# Designing a minibinder against a Bacillales core-binding domain

The target is a core-binding (CB) domain-containing protein from Bacillales, possibly just one domain of it.

Target sequence: MEFGDFLRKNYHLGDKSVKDYISRLNVILNKGLYNGEKELTPSLIASVDREYPEDSHYRLTLKRYIEFQNKQKENRGGKNYG

Starting binder: MEEEFKKLLESIKEVYKTNLSKKEKVNKIVELLKKNYSAEVIEAVIKEVQKEILDDGKGEDGIAYQIEAKADEILEERKKNQ

Every structure and outcome here comes from computation, and none has been measured in an experiment.

## The loop after helix 3

Q: Could I to K at position 53 give the binder a tighter hold on the target?

A: Yes, a much tighter hold is predicted. In the binder's loop, I53 has no stable contact with the target, whereas K53 hydrogen-bonds to the backbone of target H12. Lysine's long, flexible side chain ends in a donor that isoleucine lacks, which probably explains the gain. Binder E68 also begins to pack against target Y21. This variant becomes the parent, the best design so far, on which the next step builds.

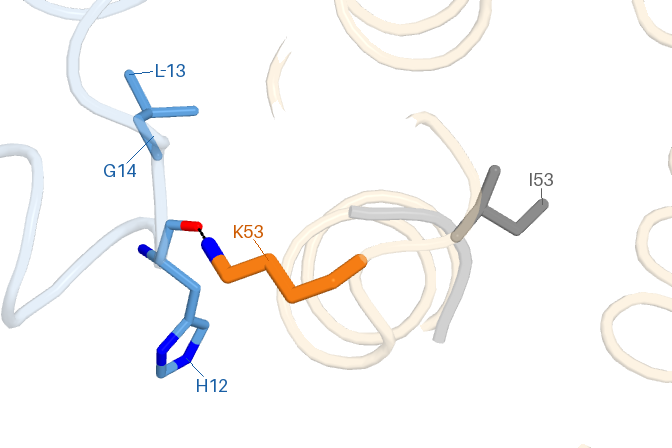
I to K at position 53 near target H12, L13 and G14, with the old binder laid onto the new pose and, as in every close-up, the old side chain gray, the new one orange and target residues blue. These views use one predicted model apiece and draw its polar contacts as dashes; a bond that most other predictions lack is treated as absent in the text.

## The face of helix 4

Q: Where does the variant with D to L at position 72 land relative to the parent?

A: Far below it in predicted binding. Binder D72 forms salt bridges with target R59 and K63 and rests against target L60. With leucine, the complex cannot be modelled reliably. Leucine might suit L60, but it offers the two positive residues no partner, which is the likely problem. D72 stays.

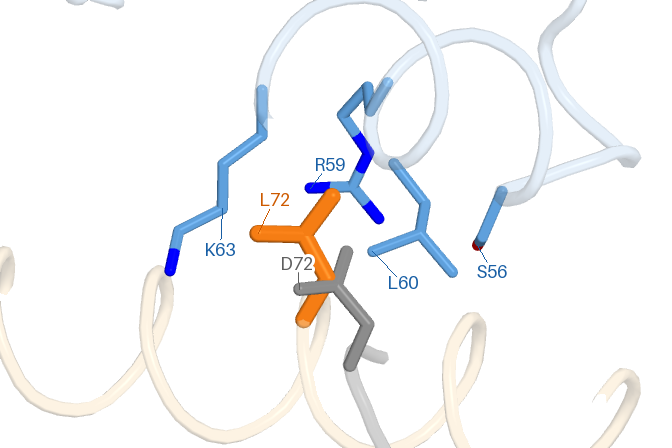
D to L at position 72, with target S56, R59, L60 and K63.

Q: Can the variant with Y to V at position 65 out-bind the parent?

A: No, it is predicted to fall far short. Binder Y65 lies against target D20, Y21 and H57, hydrogen-bonds to R24 and has a backbone hydrogen bond with H57. The valine variant yields no dependable binding mode. A short, branched side chain presumably cannot cover this surface, and it has no hydroxyl to offer. Y65 is kept.

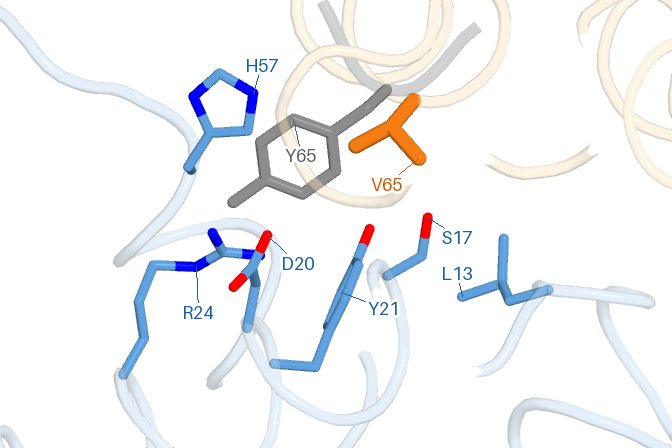
Y to V at position 65, among target L13, S17, D20, Y21, R24 and H57.

Q: After A to R at position 69, how well does this binder bind?

A: Probably far less well, by the prediction. Binder A69 sits against target H57 and has a backbone hydrogen bond with S56. With arginine, the binder's placement becomes uncertain. Alanine's lone methyl group permits a close approach, so there may be no room for a long side chain. The change is dropped.

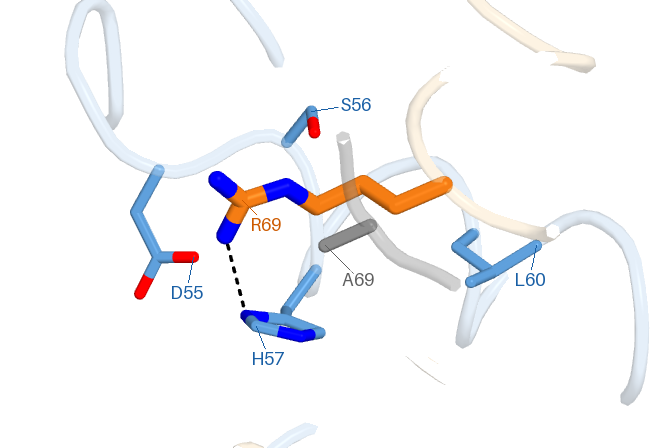
A to R at position 69, beside target D55, S56, H57 and L60.

Q: In which direction does D to W at position 72 push binding?

A: Sharply downward in the model. No trustworthy complex emerges to replace the one in which binder D72 pairs with target R59 and K63. Aromatic rings can interact with positive groups, but tryptophan appears to serve no better than leucine. Both remove the negative charge and add bulk, so either could be the cause. The parent stands.

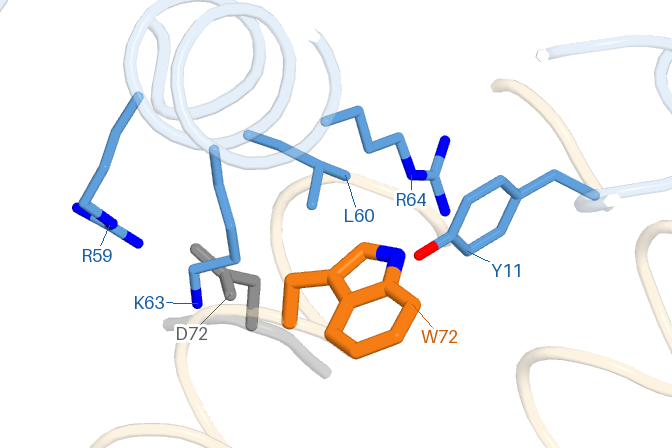
D to W at position 72, laid onto the parent's pose, with target Y11, R59, L60, K63 and R64.

## Helix 3 and target Y11 to L13

Q: Could K to D at position 51 tighten the binder's hold?

A: No, the predicted hold is much looser. Binder K51 leans on target H12, while the aspartate variant has no well-defined position on the target. Aspartate is shorter, oppositely charged and less comfortable in a helix, and this step cannot separate those effects. K51 remains.

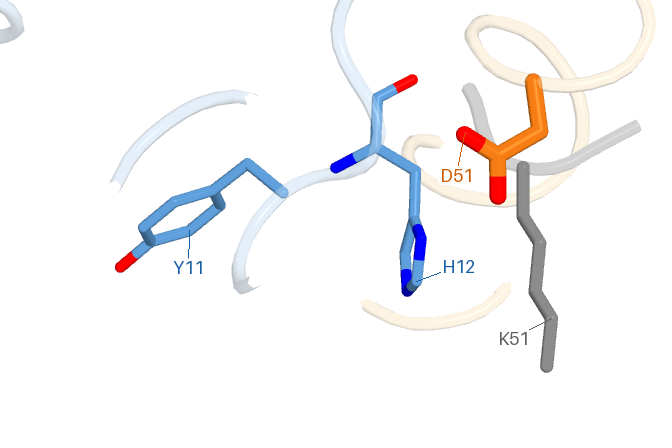
K to D at position 51, next to target Y11 and H12.

Q: Where does Q to L at position 50 leave the design relative to the parent?

A: Far below it in computed binding. Binder Q50 packs against target H12 and L13, but L50 only grazes Y11, H12 and L13. The hydrogen bond from binder K53 to the H12 backbone also disappears. Branched leucine seems to fit less well here and may unsettle the neighboring loop, so Q50 is retained.

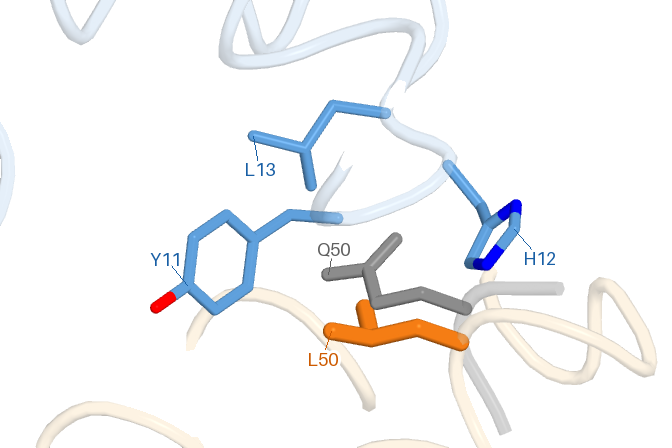
Q to L at position 50, facing target Y11, H12 and L13.

## The loop facing target D20

Q: Can the variant with E to S at position 60 out-bind the parent?

A: No, it falls short in the prediction. Binder E60 forms a salt bridge with target R24. It also touches target D20 and has a backbone hydrogen bond with it, although this brings two negative charges together. S60 keeps only a hydrogen bond to D20. Relieving the repulsion apparently does not repay the lost packing and salt bridge, and serine is not adopted.

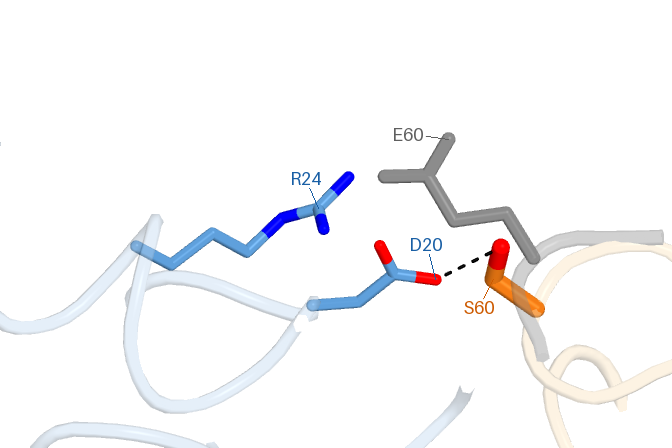
E to S at position 60, with target D20 and R24.

Q: After E to P at position 60, how well does this binder bind?

A: Probably better than before, the model suggests. Proline also gives up the salt bridge with target R24 and removes the repulsion with D20, but its ring settles against target K16, S17 and D20. Binder Y65 gains a hydrogen bond to D20 as well. Since serine also removes the charge, proline's advantage more likely comes from broader packing or a stiffer loop. P60 joins K53 in the new parent.

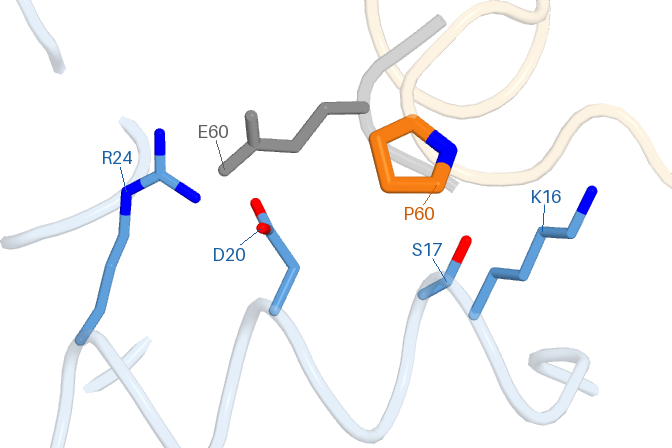
E to P at position 60, alongside target K16, S17, D20 and R24.

## Around target H57

Q: In which direction does Q to S at position 66 push binding?

A: Nowhere; predicted binding stays about level. Binder Q66, on helix 4, makes no lasting contact with the target, and S66 merely brushes target H57. Binder Y65 stops packing against target S17, at no evident cost. Position 66 seems peripheral, and the parent keeps its glutamine.

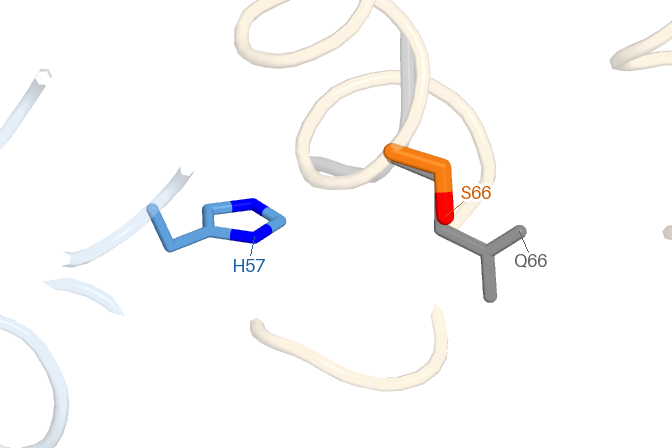
Q to S at position 66, near target H57.

Q: Could A to L at position 69 give the binder a firmer grip?

A: No, a far weaker grip is expected. Binder A69 fits against target H57, whereas leucine leaves the model without a credible arrangement. Neutral leucine and positive arginine both fare badly, which points to size more than charge. A69 stays.

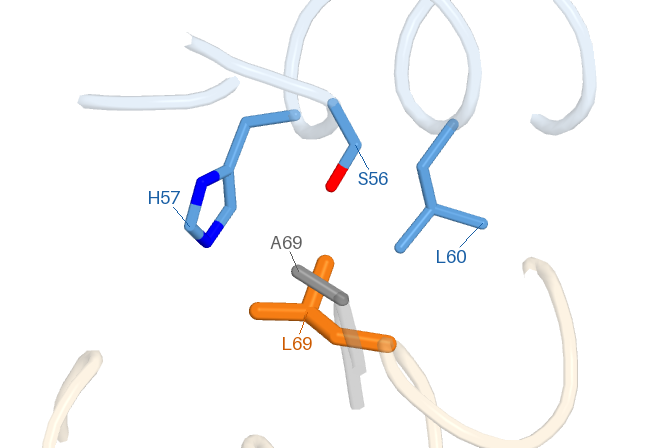
A to L at position 69, beside target S56, H57 and L60.

## Contacts along helices 3 and 4

Q: Where does the variant with K to E at position 47 land relative to the parent?

A: Far below it, as modelled. Binder K47, on helix 3, rests against target Y11, and with glutamate the docking becomes unreliable. Lysine's hydrocarbon stretch and positive tip can both favor an aromatic ring, while a shorter, negative side chain is probably a poor substitute. The change is discarded.

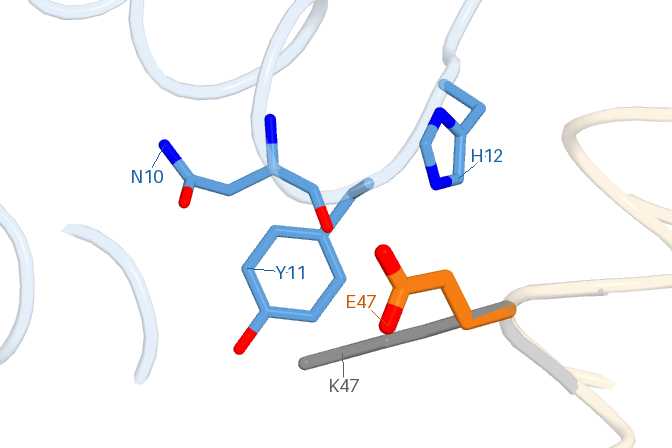
K to E at position 47, laid onto the parent's pose, with target N10, Y11 and H12.

Q: Can the variant with Y to N at position 65 out-bind the parent?

A: No, its predicted binding is much weaker. In this parent, binder Y65 contacts target S17, D20, Y21 and H57, with hydrogen bonds to D20 and R24 and a backbone one with H57. The asparagine variant finds no convincing fit. As neither nonpolar valine nor polar asparagine can stand in, tyrosine's reach and broad ring probably matter. Y65 is kept.

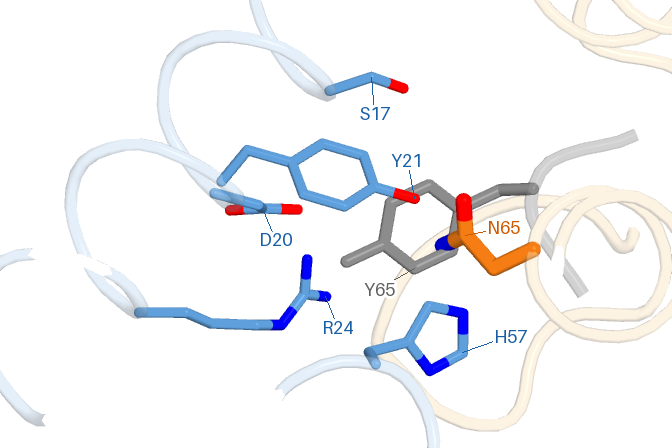
Y to N at position 65, among target S17, D20, Y21, R24 and H57.

Q: After E to Y at position 76, how well does this binder bind?

A: Probably far less well, according to the computation. Binder E76, further along helix 4, lies against target R59 and forms a salt bridge with K63. With tyrosine, the model cannot place the binder with confidence. As at position 72, this positive patch seems to prefer an acid to a bulky neutral group. E76 remains.

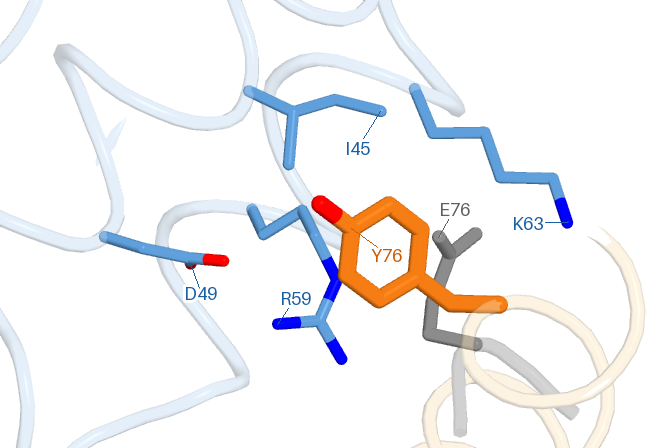
E to Y at position 76, with target I45, D49, R59 and K63.

Q: In which direction does E to D at position 73 push binding?

A: Upward, in the prediction. Binder E73, on helix 4, touches and hydrogen-bonds to target S56. D73 gives up the packing but keeps the hydrogen bond and adds a salt bridge with target R59. Being one carbon shorter, it seems to hold the same charge in a better place. Binder Y65 loses its hydrogen bond to target D20, so that bond looks dispensable. The new parent carries D73 along with K53 and P60.

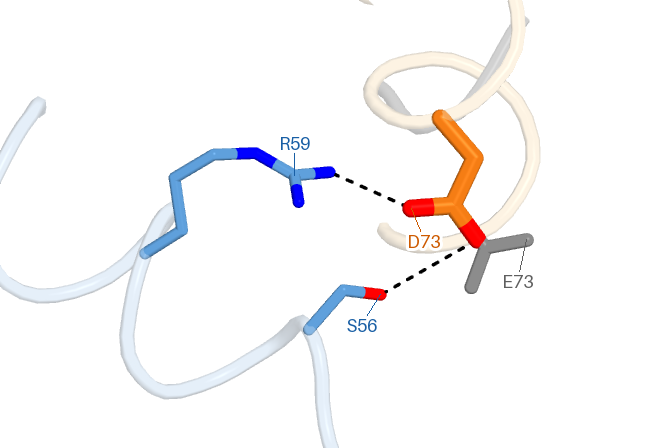
E to D at position 73, next to target S56 and R59.

Q: Could K to Q at position 47 give the binder a tighter hold?

A: No, a looser hold is predicted. Binder Q47 packs against target Y11 just as K47 does, so the contacts alone do not explain the drop. Neutral glutamine costs less than negative glutamate did on an earlier parent, which suggests that positive charge helps here. K47 is retained.

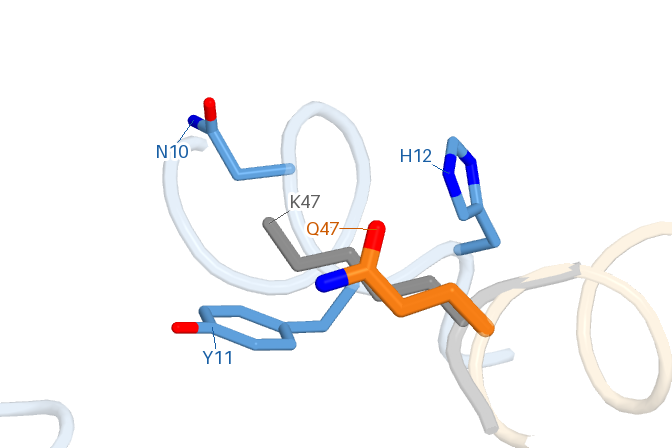
K to Q at position 47, near target N10, Y11 and H12.

Q: Where does A to R at position 69 land relative to the parent, now that P60 and D73 are present?

A: Far below it in predicted binding. Binder A69 still sits against target H57, and arginine again leaves the complex poorly defined. The changes elsewhere do not appear to have made room for it, so alanine stays.

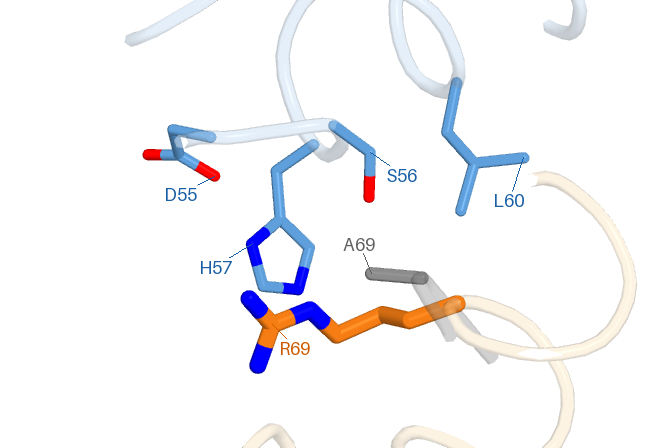
A to R at position 69 in the parent carrying P60 and D73, with target D55, S56, H57 and L60.

## What this target wants from a binder

The best design combines I to K at position 53, E to P at position 60 and E to D at position 73. Its interface is modelled with confidence, and it is predicted to bind far better than the starting binder.

Final binder: MEEEFKKLLESIKEVYKTNLSKKEKVNKIVELLKKNYSAEVIEAVIKEVQKEKLDDGKGPDGIAYQIEAKADDILEERKKNQ

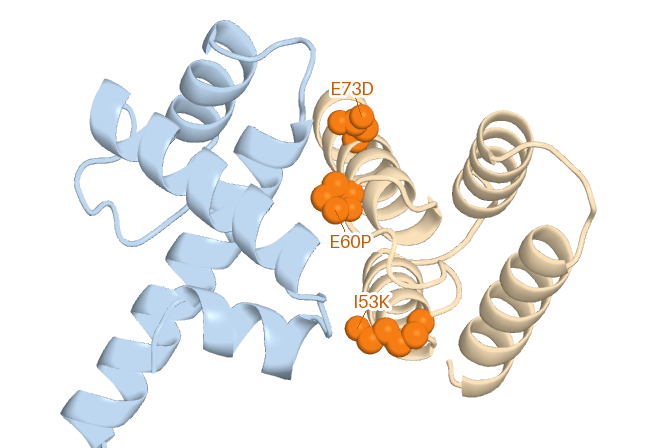
The whole final complex, with the target pale blue, the binder pale orange and the side chains that differ from the start as orange spheres.

On helix 4, the predictions favor a large aromatic residue and a very small one: binder Y65 across target S17, Y21, R24 and H57, and binder A69 against H57. They also favor acids facing the target's positive patch, with binder D72, D73 and E76 around target R59 and K63. Binder E68, never varied, adds a salt bridge with target R64 and hydrogen bonds to Y21 and H57.

At target Y11 to L13, the predictions favor long polar or positive side chains: binder K47, Q50 and K51 for packing, and K53 as a donor to the H12 backbone. Against target K16, S17 and D20, they favor proline at binder position 60.

The changes they warn against are shrinking binder Y65, enlarging A69, replacing the acids at 72 or 76 with bulky neutral residues, removing the lysines at 47 or 51, and placing leucine at 50 or serine at 60.